The starting design is a nanobody that sits against a glutathione peroxidase from Oxalobacteraceae, touching it with all three CDR loops. Every structure and outcome here comes from computation, so the effects are plausible predictions that no experiment has checked.

Target sequence: MNDTQNRPPFPDRLSVDPRSPYYNAAIFEHDVGIKLNDKERFEVEEYCISEGWIKVPAGKALDRKGNPLMTKVKGTVEPFYR

Starting nanobody: EVQLQASGGGFVQPGGSLRLSCAASGATGRIRAMGWFRQAPGKEREFVSAISWGIGNKHYYADSVKGRFTISRDNSKNTVYLQMNSLRAEDTATYYCAWSGFYSPFSDFDYWGQGTQVTVSS

Backbone model:
Amino acid sequence: MNDTQNRPPFPDRLSVDPRSPYYNAAIFEHDVGIKLNDKERFEVEEYCISEGWIKVPAGKALDRKGNPLMTKVKGTVEPFYR
Amino acid sequence: EVQLQASGGGFVQPGGSLRLSCAASGATGRIRAMGWFRQAPGKEREFVSAISWGIGNKHYYADSVKGRFTISRDNSKNTVYLQMNSLRAEDTATYYCAWSGFYSPFSDFDYWGQGTQVTVSS
Repeated sequence: MNDTQNRPPFPDRLSVDPRSPYYNAAIFEHDVGIKLNDKERFEVEEYCISEGWIKVPAGKALDRKGNPLMTKVKGTVEPFYR
Repeated sequence: EVQLQASGGGFVQPGGSLRLSCAASGATGRIRAMGWFRQAPGKEREFVSAISWGIGNKHYYADSVKGRFTISRDNSKNTVYLQMNSLRAEDTATYYCAWSGFYSPFSDFDYWGQGTQVTVSS
């Protein structure tokens, strides 16, 4: 169970990649969800609320370095704590 | 290459509890799912539980363990935990940690640990 007293506000942009400038470890200490157009989504690698997208893997496709290719899906983004 | 170190197994009486942990290390791509499988002697390996690593994480459980086992993660340690409560004799098995670079946790686990033994007996 996450500590609700130490739940930082969700940033405009957030990534699960620790090397990203948009990574935030404190948020990931909690159970989190995310909706796109009012439907809960999973497999989300990054989001941006102001630009209105989530970034998800493009199936099993890989780039030339062997990392999963990513695609942006546009819509109204709403992260939340569970 | 990913290395998975599972621990926390042991002997316990029926109704008891154990907590398994599995830490991932090595030269890896990014984790997208980790989970647990188990295999009893003379039986096929079966899925137990998994958790996704994305924003909006999802928890998965085999029907046989729902309500008794709880999976969790610690992103800062690349570690997954399995809290096993209300253990029964049929939970006796070698428990294997699994790691995936993909969010599809049922068919595409890329790396496996050596296993940790859980024995539930009077």

Numbering runs sequentially along each chain, without an antibody scheme. In CDR2, I55 nestles among the target's L14, V16, F28, I34 and V44 and forms a backbone hydrogen bond with V44. N57 hydrogen-bonds to the target's D31 and V32, and K58 lies on its F42. The target's E45 takes a salt bridge from R32 of CDR1 and a hydrogen bond from Y103 of CDR3. Also in CDR3, F102 rests on the target's K60 and L62, and D108 pairs with that lysine.

Each step edits the running best, initially this design, and is compared with it.

True or false: R32F/G56Y/K58V strengthens binding to the target. False; predicted binding gets much weaker, and the variant finds no reliable placement. Phenylalanine cannot keep R32's salt bridge to the target's E45, and valine has less reach than K58 toward its F42. Tyrosine also adds a large ring where G56 lies close to the target's V32, G33 and I34. Any of these could be responsible.

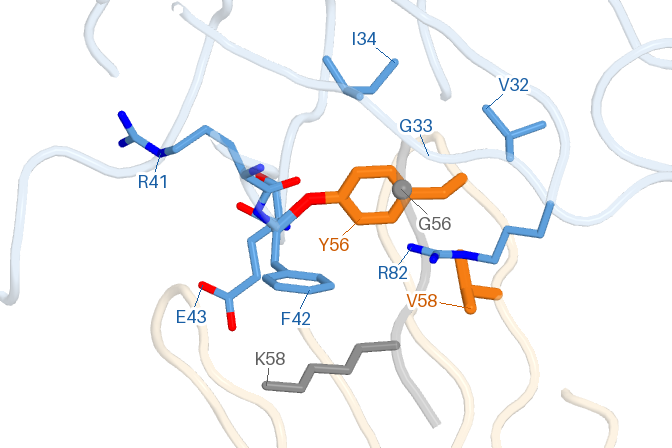
G56Y and K58V near the target's V32, I34 and F42, with old side chains gray, new ones orange and target residues blue. In every panel, a dashed line is a polar contact in that particular model; the discussion ignores those that don't recur across predictions.

If we make R30E/G56F, do we lose affinity? Yes, predicted affinity falls sharply, again without a dependable pose. R30 in CDR1 has no lasting contact to lose, though reversing its charge may matter near the target's acidic residues. Both variants so far put a ring at binder position 56, which suggests that space there is tight.

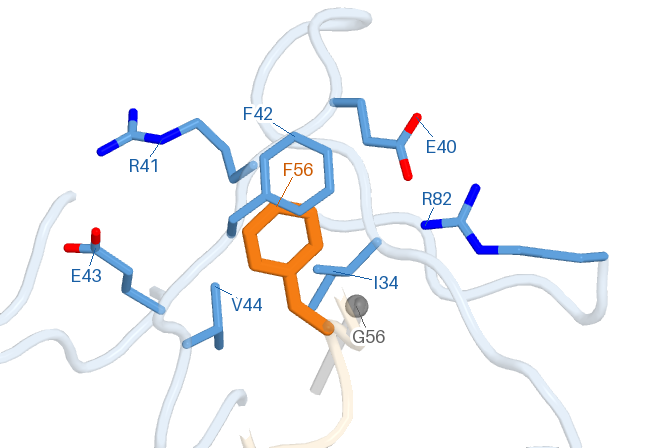
G56F, with the variant laid onto the earlier pose, near the target's I34, F42 and V44.

Suppose we can only afford variants that improve binding. Does K58R/F102H/S104D qualify? It does; predicted binding goes up, and this becomes the running best. R58 keeps the contact with the target's F42, where its flat guanidinium group may suit the ring. H102 only grazes the target's L62 and P68, and D104 comes near its K60. The binder's R30 gains a salt bridge to the target's D17, while D108 loses its own to K60. These mixed changes single out no edit.

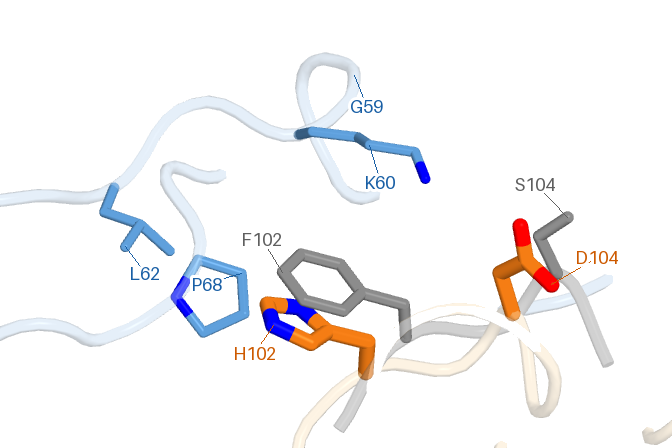
F102H and S104D beside the target's K60, L62 and P68.

True or false: G56V/G101V strengthens binding. True, computed binding improves, and both valines are carried forward. V56 trades glycine's backbone hydrogen bonds for packing against the target's G33, I34 and F42, while V101 in CDR3 reaches its L62. Small hydrophobic side chains plausibly fill gaps here. The pose also shifts, bringing the binder's T28 onto the target's R19 and costing R30 its salt bridges.

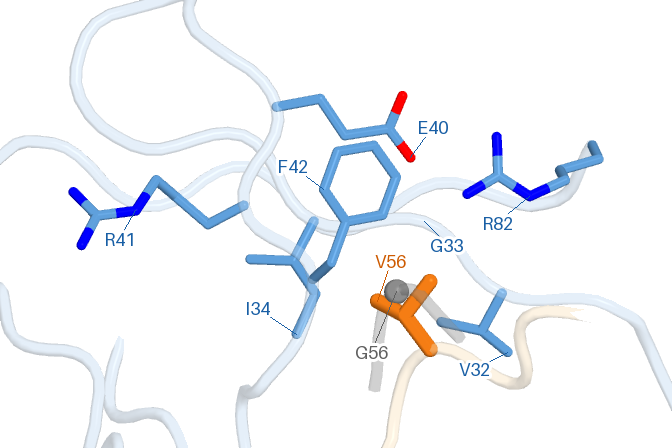
G56V among the target's G33, I34 and F42.

Does G29P/G54L cost us affinity? Yes, a great deal, by prediction. Both glycines only brush the target, whereas P29 packs against its G66 and N67, and L54 against its E43 and E45. Added contact need not help: leucine puts a greasy group beside charges that favor water, and either glycine may allow a loop shape that its replacement resists.

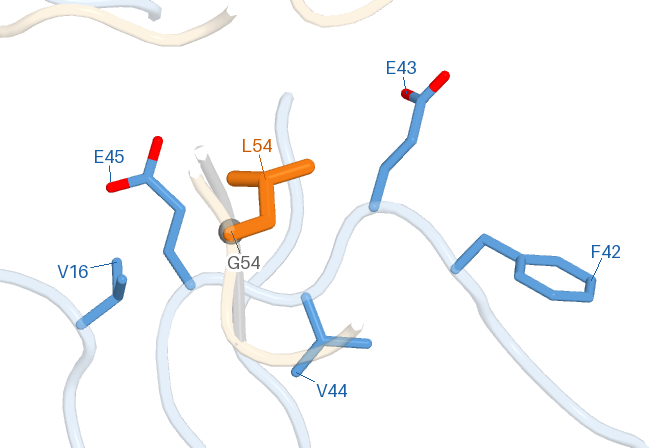
G54L near the target's E43, V44 and E45.

If only improvements earn a place, does R58F/H102E get one? It doesn't; predicted binding goes down. F58 gives up arginine's contact with the target's F42 and merely skims its R82. H102, which in the current pose leans on the target's K60 and L62, becomes a glutamate with no lasting contact. An opposite charge near a lysine does not guarantee a salt bridge.

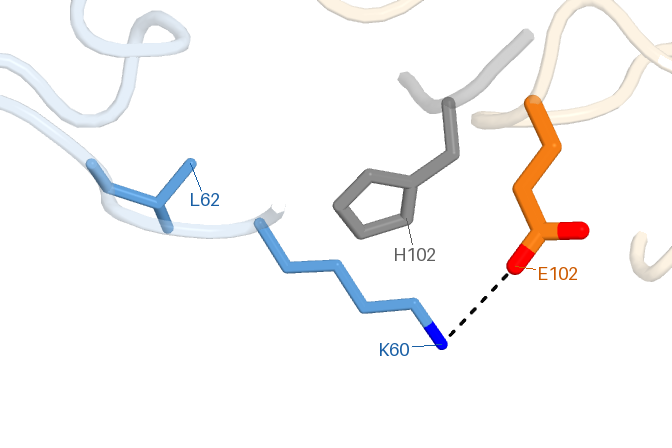
H102E beside the target's K60 and L62.

True or false: V56H/V101M tightens binding. False; modelled binding is far weaker. M101 touches the target's L62 just as valine does. H56 hydrogen-bonds to the target's R82 and V32 backbone and keeps F42, but leaves G33 and I34. The new bonds may be poor compensation for fitting a polar ring into a snug spot.

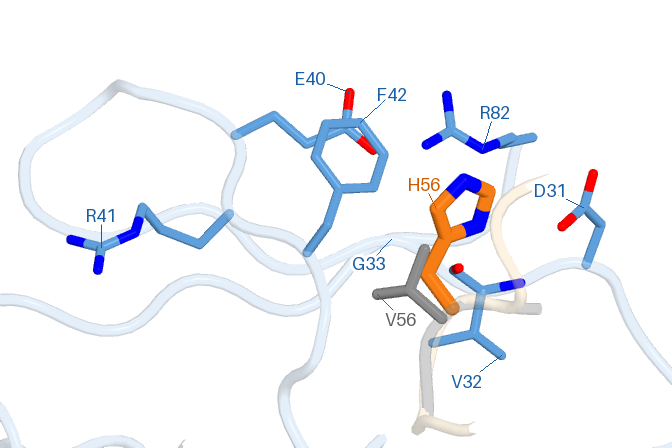
V56H among the target's V32, F42 and R82.

If we make V101G/Y103E, do we lose affinity? Yes, predicted affinity falls. G101 has no side chain to reach the target's L62. Y103 packs against the target's E43, E45 and P57 and hydrogen-bonds to E45, while glutamate keeps only E43, placing like charges together. Lost packing and repulsion probably both contribute.

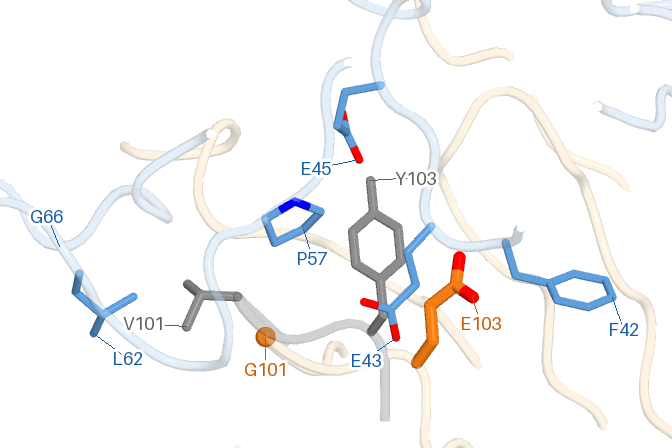
Y103E and V101G near the target's E43, E45, P57 and L62.

On a budget reserved for better binders, does I55P/R58W qualify? It doesn't; predicted binding drops steeply, and no convincing complex forms. Proline lacks both isoleucine's reach into the target's hydrophobic pocket and the backbone NH with which to donate a hydrogen bond at the target's V44. Tryptophan also replaces R58 on the target's F42, so the blame cannot be assigned cleanly.

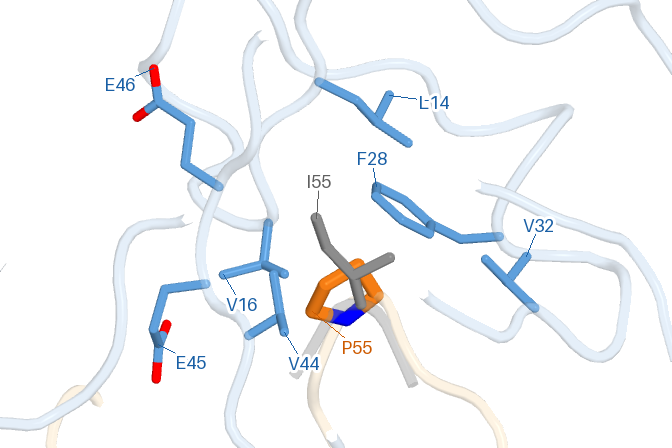
I55P among the target's L14, F28 and V44.

True or false: V56A/V101T strengthens binding. False; computed binding gets weaker. A56 still touches the target's G33 and I34 but falls short of F42. Threonine is shaped much like valine, yet T101 loses the target's L62, perhaps because a hydroxyl suits leucine less than a methyl does. The hydrogen bonds that the binder's N57 gains to the target's V32 do not make up the difference.

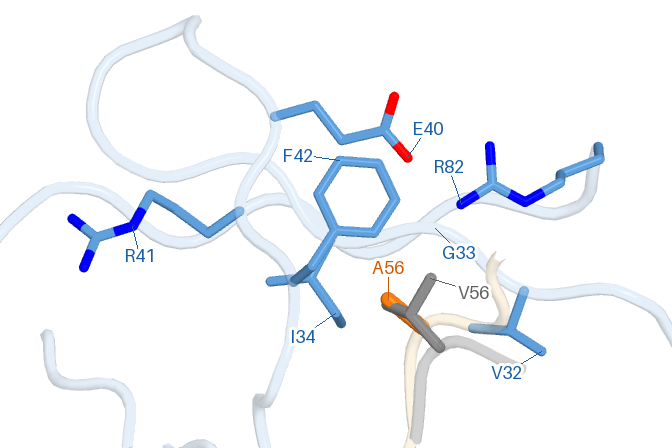
V56A near the target's G33, I34 and F42.

Do we give up affinity with T28L/G29A/R30Y in CDR1? Yes, predicted affinity declines. L28 loses threonine's contact with the target's R19, A29 only skims its N67, and Y30 settles against that asparagine. The binder's D104 even gains a salt bridge to the target's K60. The contacts give no clear reason for the net loss.

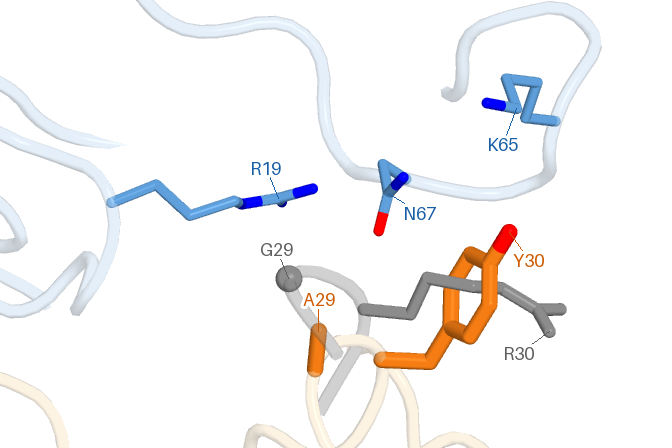
R30Y and G29A near the target's R19, K65 and N67.

Counting only gains in binding, does T28D/V56L make the cut? It doesn't; predicted binding goes far down. D28 leaves the target's R19 despite their opposite charges. L56 keeps the target's G33 and F42 but loses I34. Leucine is longer than valine and branches farther from the backbone, so it may fit poorly despite similar chemistry.

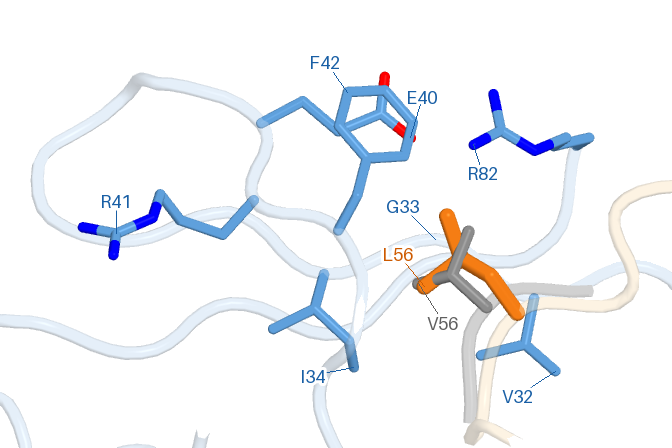
V56L beside the target's G33, I34 and F42.

True or false: G29Q/W53I/G54I improves binding. False; predicted binding is much weaker, with no settled pose. The original residues only graze the target, G29 at its R19 and N67, W53 and G54 around its V16. As with G29P/G54L, both glycines are replaced, which hints that at least one matters for loop shape or clearance.

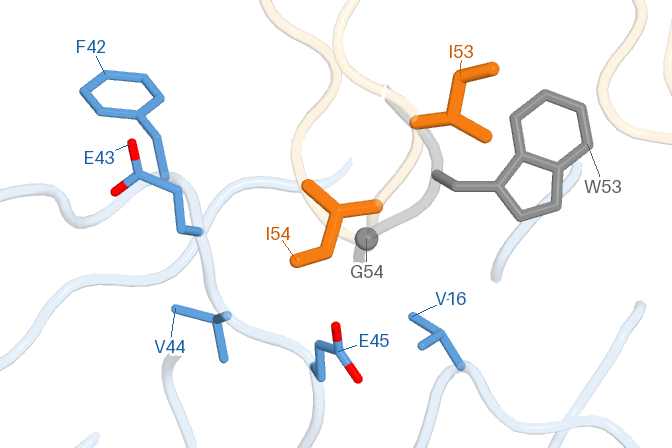
G54I and W53I near the target's V16, V44 and E45.

If we make R30P/W53A, do we lose affinity? No, we are predicted to gain it, and this becomes the running best. R30 only brushes the target's N67, whereas P30 packs against its V16 and D17. A53 grazes the target's V16 just as tryptophan does. The binder's T28 leaves the target's R19 to hydrogen-bond with its K65 backbone and N67, and R32 bonds to N67 too. Proline's stiffness or the removal of a bulky ring may help CDR1 settle.

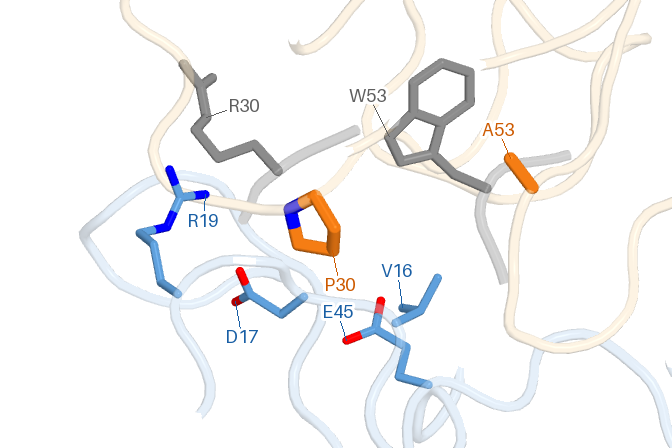
R30P and W53A, with the old binder laid onto the new pose, near the target's V16, D17 and R19.

With room only for stronger binders, do we keep V56I/H102Y? We don't; computed binding falls a long way. I56 retains valine's contacts and adds the target's V44. Y102 keeps the target's K60, bonds to its backbone and reaches L62 and P68. The binder's P30 loses the target's D17, but the contacts hardly explain so large a drop. Crowding is one possibility.

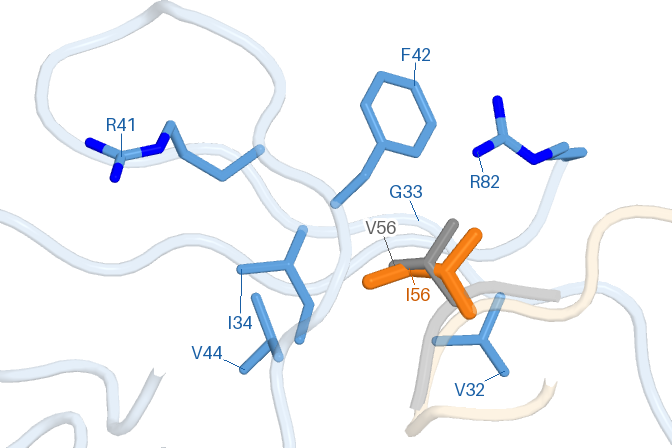
V56I among the target's G33, I34, F42 and V44.

True or false: V56G/R58K strengthens binding. False; predicted binding is essentially unchanged, and the running best stays. K58 lies on the target's F42 as arginine does. G56 gives up valine's packing but regains a backbone hydrogen bond to the target's V32, and I55 picks up its V16 and Y47. The starting residues thus appear to be a workable alternative.

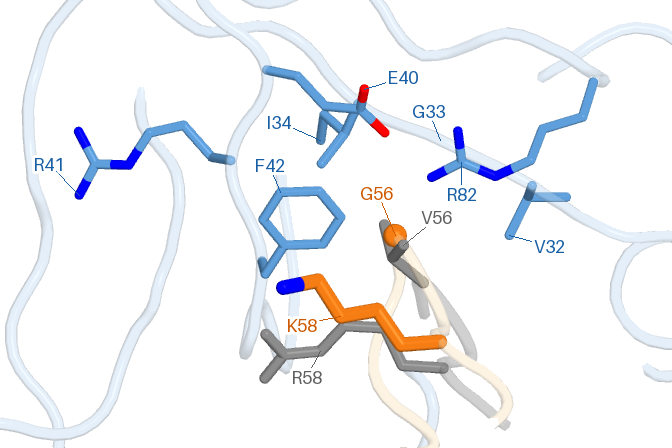
V56G and R58K near the target's V32, I34 and F42.

Does R32K/I55L/N57F cost us affinity? Yes, heavily, according to the prediction. K32 keeps its charge but loses the salt bridge to the target's E45 and the hydrogen bond to its N67, which arginine's broader tip can span. L55 stays in the pocket with its backbone bond but loses the target's I34, and F57 only skims the target's F28. The lost polar bonds are a plausible cause, though not an isolated one.

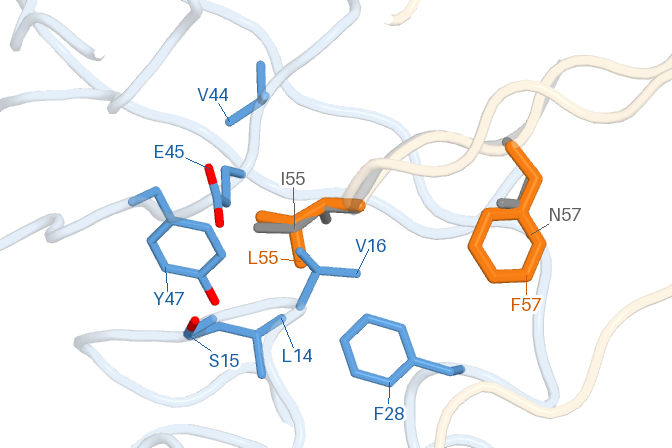
I55L and N57F near the target's L14, V16, F28 and V44.

If we can only pay for improvements, does G54P/Y103F qualify? It doesn't; predicted binding goes sharply down, and no trustworthy pose emerges. Phenylalanine lacks the hydroxyl with which Y103 can bond to the target's E45. Proline restricts the backbone just before I55 and may distort CDR2. Either could unseat the binder.

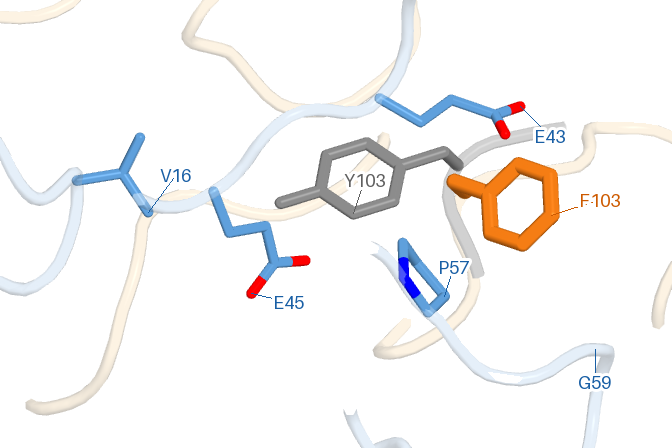
Y103F near the target's E43, E45 and P57.

The best design overall carries K58R/F102H/S104D, G56V/G101V and R30P/W53A. Its interface is modelled with confidence, and its predicted binding is far better than the starting design's.

Final nanobody: EVQLQASGGGFVQPGGSLRLSCAASGATGPIRAMGWFRQAPGKEREFVSAISAGIVNRHYYADSVKGRFTISRDNSKNTVYLQMNSLRAEDTATYYCAWSVHYDPFSDFDYWGQGTQVTVSS

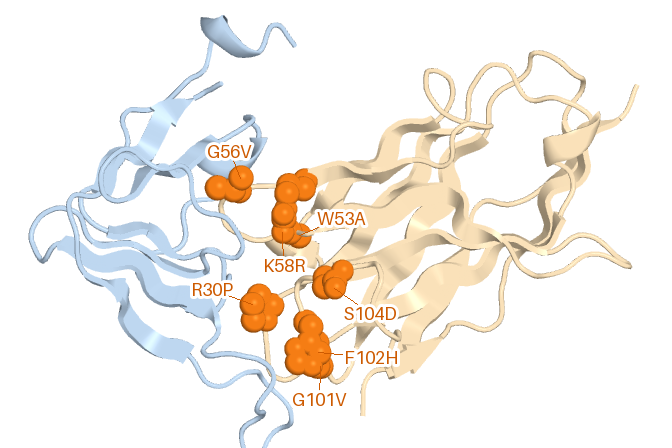
The whole final complex, with the target pale blue, the binder pale orange and the side chains that differ from the start as orange spheres.

What does this target want from a binder? Because the edits come in groups, the lessons for single positions are inferences. The predictions favor isoleucine at binder position 55, filling the pocket of the target's L14, F28, I34 and V44 with its backbone bonded to V44. Around it they favor glycine at 54, valine or glycine at 56, and arginine or lysine at 58 over the target's F42.

They also favor R32 and Y103 as partners for the target's E45. In CDR1, T28 and R32 bond to the target's N67, and P30, paired with a small residue at 53, covers its V16 and D17. The framework's N75 adds a bond to the target's V16 backbone. In CDR3, valine suits position 101, and H102 rests on the target's K60.

The predictions disfavor anything larger than valine at binder position 56, proline at 54 or 55, replacing the glycines at 29 and 54, aromatic rings at 58, and an acid at 103 facing the target's glutamates. Here a close fit appears to count for more than added contact.